# Reading an antibody interface on a Streptomyces monooxygenase

The binder covers a mostly helical surface where acidic and basic side chains mingle with a few nonpolar ones. That surface belongs to an antibiotic biosynthesis monooxygenase from Streptomyces, and the binder is an antibody Fv. All structures and binding outcomes here are computational estimates, with none measured experimentally.

Target: MVFTSVRTEGDGGYGETAGRLEELVKDVPGFLGMDSARTPGGLGITVGYFRDEDAIKEWRSDMEHRAAQKRGREEWYESYTLHIAKVERSHGFRK

Starting design: VH: QVQLVQSGAEVKKPGSSVKVSCKASGGISKRDIISWVRQAPGQGLEWMGGILLLFGSTNYAQKFQGRVTITADESTSTAYMELSSLRSEDTAVYYCARYTRSQPGKHFWGQGTLVTVSS VL: DIQMTQSPSSLSASVGDRVTITCRASQSVLKRLNWYQQKPGKAPKLLIYAAKYLQSGVPSRFSGSGSGTDFTLTISSLQPEDFATYYCQQLLEFPYTFGQGTKVEIK

Modelled complex:
Amino acid sequence: MVFTSVRTEGDGGYGETAGRLEELVKDVPGFLGMDSARTPGGLGITVGYFRDEDAIKEWRSDMEHRAAQKRGREEWYESYTLHIAKVERSHGFRK
Amino acid sequence: QVQLVQSGAEVKKPGSSVKVSCKASGGISKRDIISWVRQAPGQGLEWMGGILLLFGSTNYAQKFQGRVTITADESTSTAYMELSSLRSEDTAVYYCARYTRSQPGKHFWGQGTLVTVSS
Amino acid sequence: DIQMTQSPSSLSASVGDRVTITCRASQSVLKRLNWYQQKPGKAPKLLIYAAKYLQSGVPSRFSGSGSGTDFTLTISSLQPEDFATYYCQQLLEFPYTFGQGTKVEIK
């Protein structure tokens, strides 16, 4: 799952809610991890890694996640996109 | 053991409101979802709405949207369901139920509260 | 909303019979499905959670199977205390809808 967003000005409780959601996603069966970055200009990208589409469906169906999405449309985001993609290949390097 | 204890039976007139309480004894988690389910005489189970304690977030079935309000007091581990503009077809037993997605086997029901709406 | 359809709506059976009740969801509910038993005047009693796990204190003659859209509750050898109404409920996403119920009666 790739979530790309542009934040509105002001916090509106975003930081607290984002932290809560990060705690909750760890309980989702098949969640593998996440990476997130946000610029000072409000552009943010969050990549959630899930074992399969069932794990993604578990997360998307979560009541807290849905409540946060609604609040985000009303208070936190100017815009966002969500992409669900399958990893066909993976390669890493660590120095 | 977790138990859900509901407030007692009520008799109400059409157009009035009822507020039913549901107290969870034993530990209750902020990740719990408290649902309200009703059953009219001779009918099946009908999900009305629920509250996630972590955010106080609520969701209501479309049929009850605008008439039902679900709240919770975390300090007393008590949830409330208020149904307004009562009609005779709202006569039912009202149940609270606790569910936690990370522990799906810990799903408990209150004893039920009969609400009778009659003139 | 996810619609849950039980089959049959009622059945008549004898003690010792094998009973099968099915529940179909209008879209996948993964394994987030519960089965309940309800006797008149009492709250529903949880039998099976997460499609297949037996709740503590429930006799082993009860079993659940399925995932996605098609689920089955089986009673391997019906006992006198098993005459009741049975419900399925999906718990994947709000509203947590119920099936319409299956009444199991004495033949």

Numbering runs sequentially along each chain. Binder residues and mutations are marked VH or VL, and unmarked residues are the target's. The baseline is the best design so far.

## Trial 1

VL Arg32 forms a salt bridge with Glu58, and VL Glu93 hydrogen-bonds to Ser61. What happens when VL Arg32Leu/Glu93Gln removes both charges?

Result: The variant is a poorer predicted binder, with no reliable pose. Leucine cannot form a salt bridge, which may explain the loss.

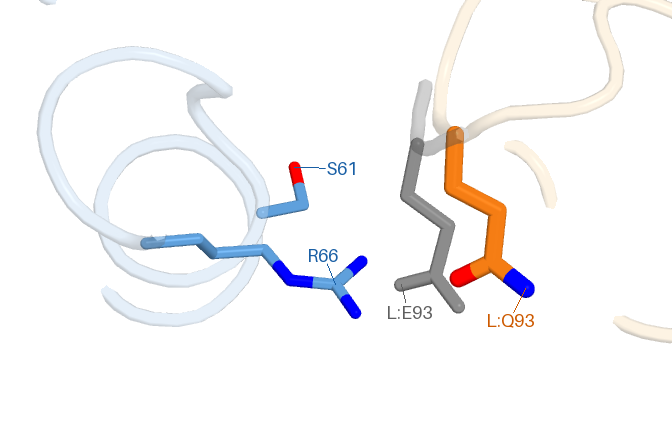
VL Glu93Gln is shown near Ser61 and Arg66, with the old side chain gray, the new one orange and target residues blue. Each close-up shows one of several predicted models, with close polar atoms joined by dashes; only those that persist from model to model count as bonds in the text.

## Trial 2

VH Leu54 rests against Arg20 and Glu64, while VL Ser28 grazes Lys57. How does VH Leu54Gln with VL Ser28Leu fare?

Result: The modelled interaction gets weaker, and the antibody's placement becomes uncertain. Polar glutamine may cover the target's side-chain carbons less well than leucine.

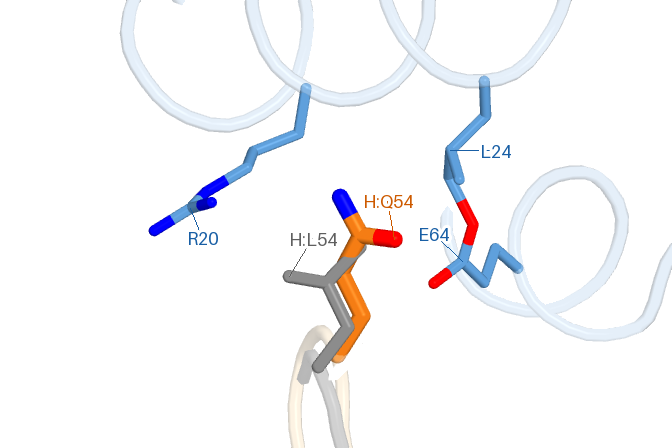
VH Leu54Gln is overlaid on the baseline pose near Arg20, Leu24 and Glu64.

## Trial 3

VH Leu54Ile moves the branch point of the side chain touching Arg20 and Glu64. VL Leu92Arg adds charge where leucine meets Lys57 and Ser61. What follows?

Result: The pair is expected to reduce affinity sharply. No dependable pose emerges, but arginine could be repelled by Lys57, and isoleucine may fit differently.

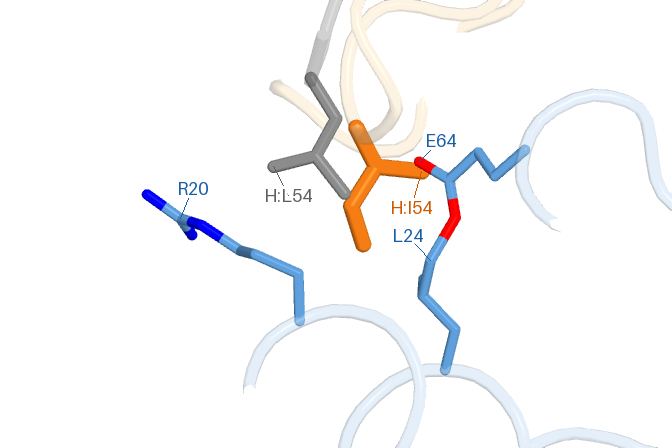
VH Leu54Ile is superimposed on the baseline pose beside Arg20, Leu24 and Glu64.

## Trial 4

Can VH Leu54Arg with VL Arg32Tyr/Glu93Tyr substitute for the packing on Arg20 and Glu64, the Glu58 salt bridge and the Ser61 hydrogen bond?

Result: This is a poorer predicted binder, and its position is unresolved. Losing the Glu58 bridge and bringing positive charge toward Arg20 are both plausible costs.

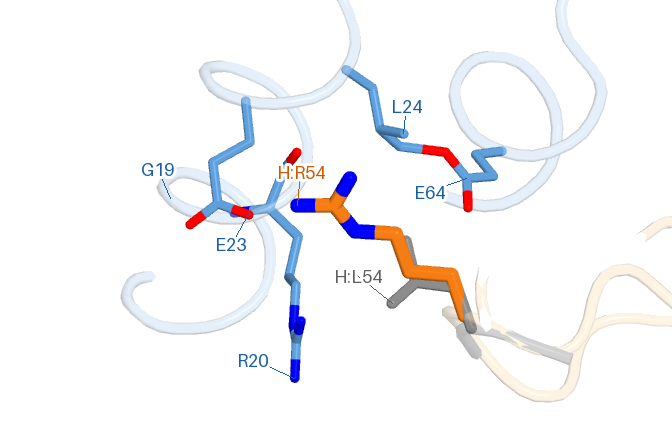
VH Leu54Arg is placed on the baseline pose near Arg20, Glu23 and Glu64.

## Trial 5

VH Arg101 pairs with Glu58 and Asp62 and hydrogen-bonds to the Glu58 backbone. VL Leu30 lies against Asp54, Lys57 and Glu58. What does VH Arg101Asn with VL Leu30Pro do?

Result: The modelled interaction weakens, leaving no trustworthy pose. Asparagine lacks arginine's reach and charge, and proline may distort CDR-L1.

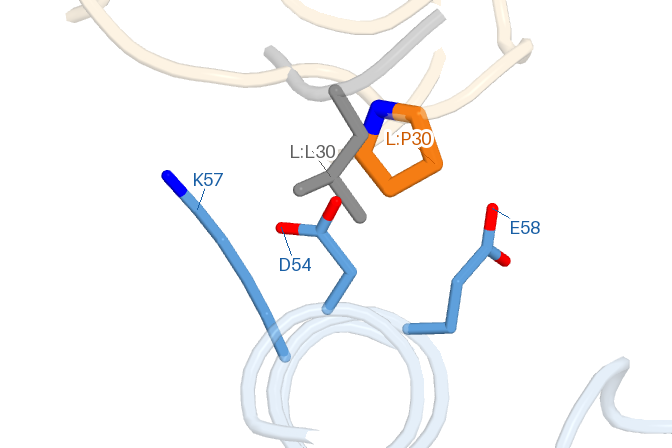
VL Leu30Pro appears with Asp54, Lys57 and Glu58.

## Trial 6

VH Leu54Phe/Gly56Asp/Thr100Asn puts a ring where leucine touches Arg20 and Glu64, and alters two positions without steady contacts. How does it compare?

Result: Predicted binding is about the same, so the baseline stays. VH Phe54 lies on Glu16, Thr17 and Arg20, while the other two new residues make no lasting contact. VH Arg31 gains a salt bridge to Glu23, but VH Arg101 loses its bonds to Glu58. Gains and losses may cancel.

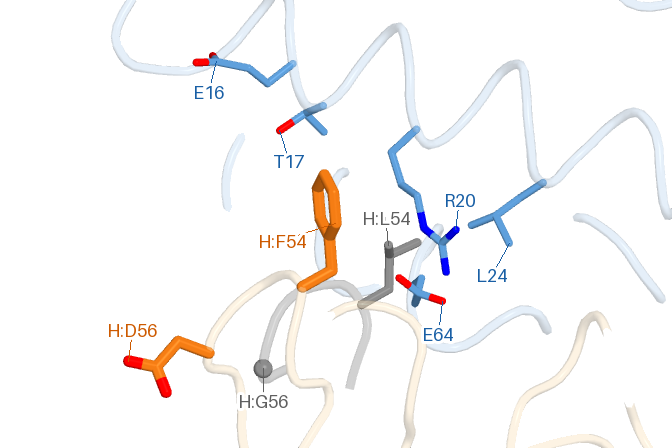
VH Leu54Phe/Gly56Asp is shown near Glu16, Thr17, Arg20 and Glu64.

## Trial 7

In CDR-H2, VH Leu52 packs against Met63 and Glu64, VH Ser57 brushes Ala67, and VH Ile51 has no steady contact. What comes of VH Ile51Leu/Leu52Phe/Ser57Val?

Result: These mutations are expected to reduce affinity. The complex cannot be placed with confidence, though extra bulk near Met63 and Ala67 might cause crowding.

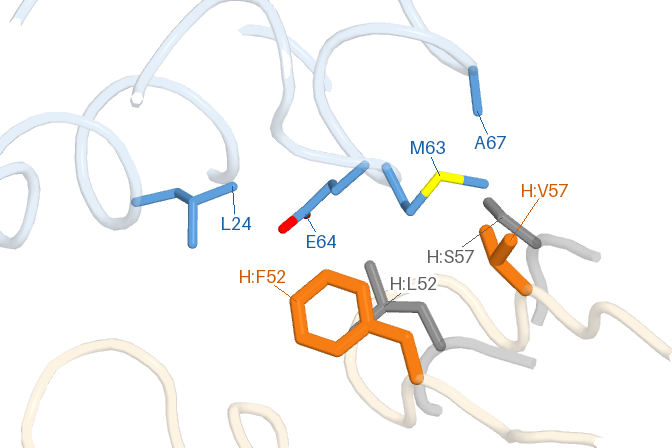
VH Leu52Phe/Ser57Val is drawn with Met63, Glu64 and Ala67.

## Trial 8

VH Asn59Arg/Ser102Lys adds positive charge at two positions that lack stable contacts, while VL Arg32Thr removes the charge facing Glu58. How does this trade work out?

Result: The design is a poorer predicted binder, without a settled pose. Every variant lacking VL Arg32 has lost ground, suggesting that its salt bridge matters, although it never changes alone.

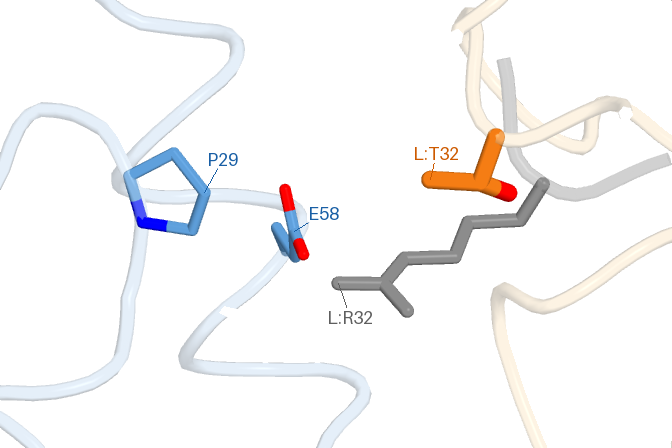
VL Arg32Thr is shown beside Pro29 and Glu58.

## Trial 9

VL Ser28Lys/Leu30Gly/Glu93Val replaces a light touch on Lys57, packing on Asp54, Lys57 and Glu58, and the Ser61 hydrogen bond. What is the effect?

Result: The modelled interaction gets much weaker, and no clear arrangement emerges. Glycine offers no side chain for packing, valine cannot keep the hydrogen bond, and lysine may repel Lys57.

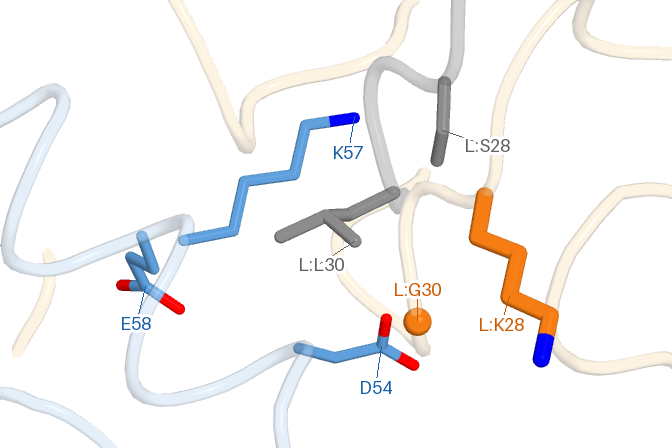
VL Ser28Lys/Leu30Gly appears near Asp54, Lys57 and Glu58.

## Trial 10

VL Ser28 skims Lys57, and VL Leu30 contacts it along with Asp54 and Glu58. What does this mixed patch make of VL Ser28Lys/Leu30Lys?

Result: A large drop in affinity is expected, and the pose is uncertain. Despite the nearby acids, two lysines may be unwelcome so close to Lys57.

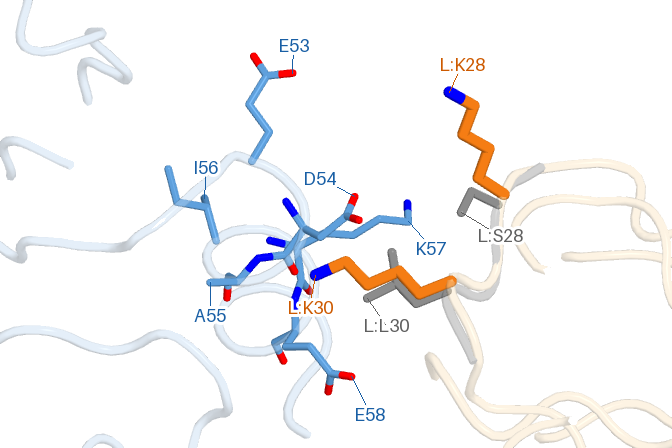
VL Ser28Lys/Leu30Lys is overlaid on the baseline pose near Asp54, Lys57 and Glu58.

## Trial 11

VH Arg31 forms a salt bridge with Asp27, and VL Leu30 covers Asp54, Lys57 and Glu58. What if both shrink, through VH Arg31Lys and VL Leu30Val?

Result: This is a better predicted binder and becomes the baseline. Lysine keeps the Asp27 bridge, and valine still touches Asp54 and Lys57. New hydrogen bonds join VH Ser57 to Glu64 and VL Gln27 to Lys57, although VH Leu54 loses its packing and VH Phe55 leaves Thr17. The smaller residues may let the loops settle differently.

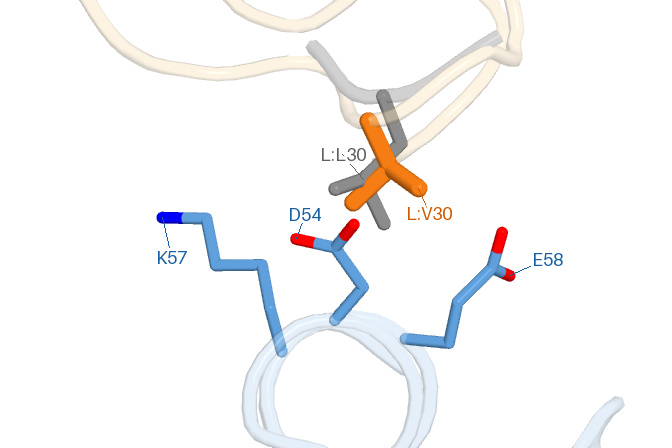
VL Leu30Val is drawn with Asp54, Lys57 and Glu58.

## Trial 12

VH Phe55 now rests on Arg20, VH Ser57 bonds to Glu64, and VL Leu92 contacts Lys57, Glu58 and Ser61. Where does VH Phe55Gln/Ser57Met with VL Leu92Thr lead?

Result: The modelled interaction becomes far weaker, with no credible pose. Giving up two nonpolar packing groups and a hydrogen-bonding hydroxyl together is a likely cause.

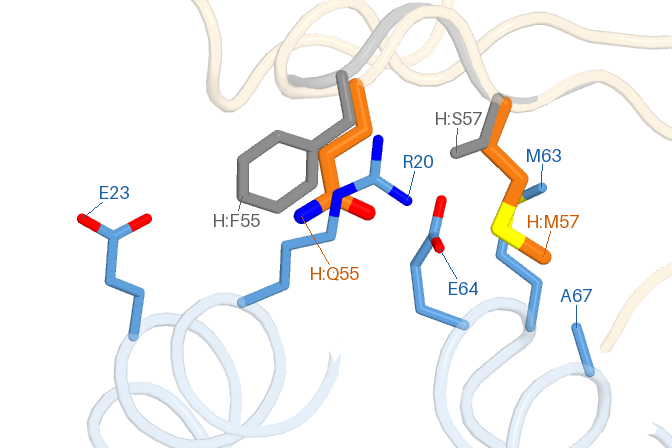
VH Phe55Gln/Ser57Met is superimposed on the baseline pose near Arg20, Glu64 and Ala67.

## Trial 13

VH His107 has no steady contact, VL Ser28 just reaches Lys57, and VL Phe94 sits against Met63. How does VH His107Arg with VL Ser28Trp/Phe94Met perform?

Result: The set is expected to enhance affinity, and all three mutations enter the baseline. VL Trp28 hydrogen-bonds to Asp54, while VL Met94 retains the Met63 contact and adds a backbone hydrogen bond to Arg66. These probably outweigh the lost bond from VL Gln27 to Lys57. VH Arg107 makes no stable contact.

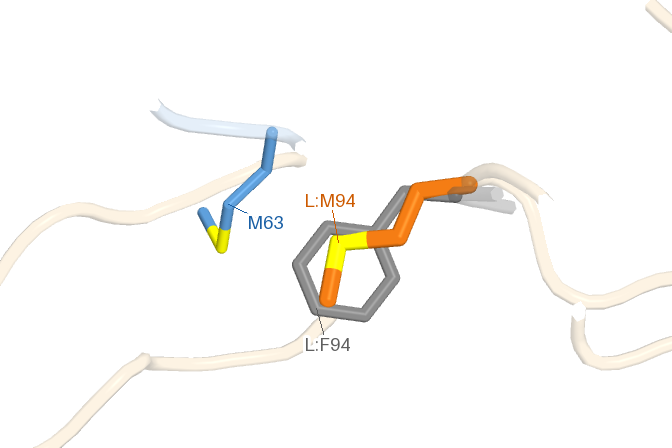
VL Phe94Met is shown against Met63.

## Trial 14

VH Lys31 pairs with Asp27, VH Leu54 now only grazes Glu23 and Leu24, and VH Thr100 lacks a steady contact. What does VH Lys31Arg/Leu54Phe/Thr100Arg bring?

Result: The modelled interaction gets stronger, and this set is carried forward. The pose shifts, with VH Arg31 bridging to Glu23 and making a backbone hydrogen bond to Arg20 despite their like charges. VH Phe54 covers Glu16, Thr17 and Arg20, while VH Phe55 trades Arg20 and Leu24 for Thr17, Ala67 and Ala68. VH Ser57 loses its Glu64 bond, and VH Arg100 finds no steady partner.

Broader aromatic packing may explain the gain. However, VH Phe54 brought no net change with its trial 6 companions, so context seems to matter.

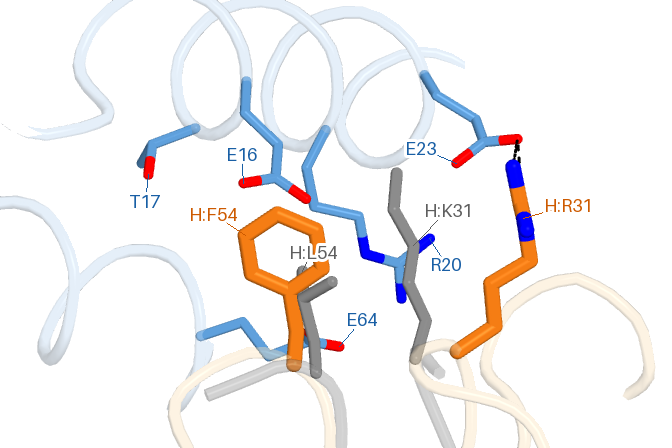
VH Lys31Arg/Leu54Phe is shown near Glu16, Thr17, Arg20 and Glu23, with the previous binder laid onto the new pose.

## Trial 15

VH Arg101 bridges Glu58 and Asp62 and leans on Leu24 and Asp27. VL Trp28 bonds to Asp54 and packs against it and Lys57. What changes with VH Arg101Tyr and VL Trp28His?

Result: The variant is a much poorer predicted binder. Tyrosine bonds to the Glu58 backbone and touches Asp62 but forms neither salt bridge, and histidine keeps only the Lys57 contact. Weakened contacts at both acidic sites probably account for the fall.

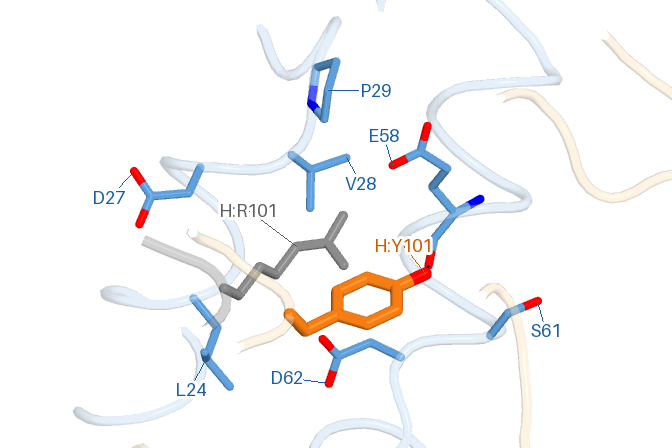
VH Arg101Tyr is drawn with Leu24, Asp27, Glu58 and Asp62.

## What this target wants

The best design comes from trial 14 and is a far better predicted binder than the start, with a confidently modelled interface. It carries VH Leu54Phe/Thr100Arg/His107Arg and VL Ser28Trp/Leu30Val/Phe94Met, with VH position 31 back at arginine.

Final design: VH: QVQLVQSGAEVKKPGSSVKVSCKASGGISKRDIISWVRQAPGQGLEWMGGILLFFGSTNYAQKFQGRVTITADESTSTAYMELSSLRSEDTAVYYCARYRRSQPGKRFWGQGTLVTVSS VL: DIQMTQSPSSLSASVGDRVTITCRASQWVVKRLNWYQQKPGKAPKLLIYAAKYLQSGVPSRFSGSGSGTDFTLTISSLQPEDFATYYCQQLLEMPYTFGQGTKVEIK

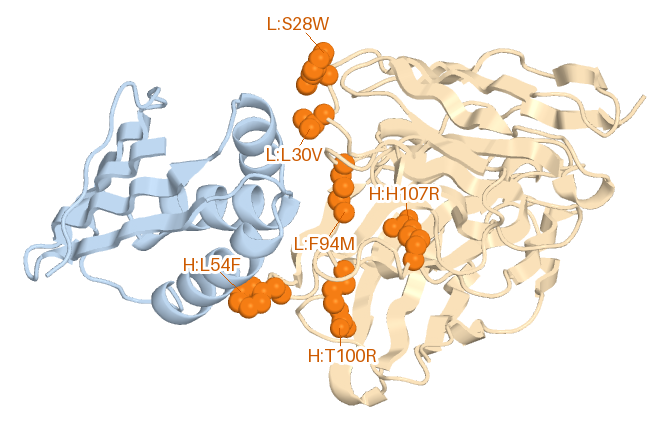
The final complex shows the target in pale blue, the binder in pale orange and side chains that differ from the start as orange spheres.

Because mutations always came in groups, each preference is an inference. The predictions favor well-placed charge pairs: VH Arg101 with Glu58 and Asp62, VL Arg32 with Glu58, VH Arg31 with Glu23, and VL Glu93 with Arg66.

They also favor nonpolar packing around those pairs. Aromatic VH Phe54 and VH Phe55 cover the surface around Thr17, while VH Leu52, VL Met94 and VL Tyr96 gather on Met63, and VL Leu92 rests on Ser61. Asp54 and Lys57 appear to suit compact VL Val30 alongside VL Trp28, a large ring that can donate a hydrogen bond.

The predictions argue against neutralizing VH Arg101 or VL Arg32, placing positive charge near Lys57, making VH positions 54 or 55 polar, and putting glycine or proline at VL position 30.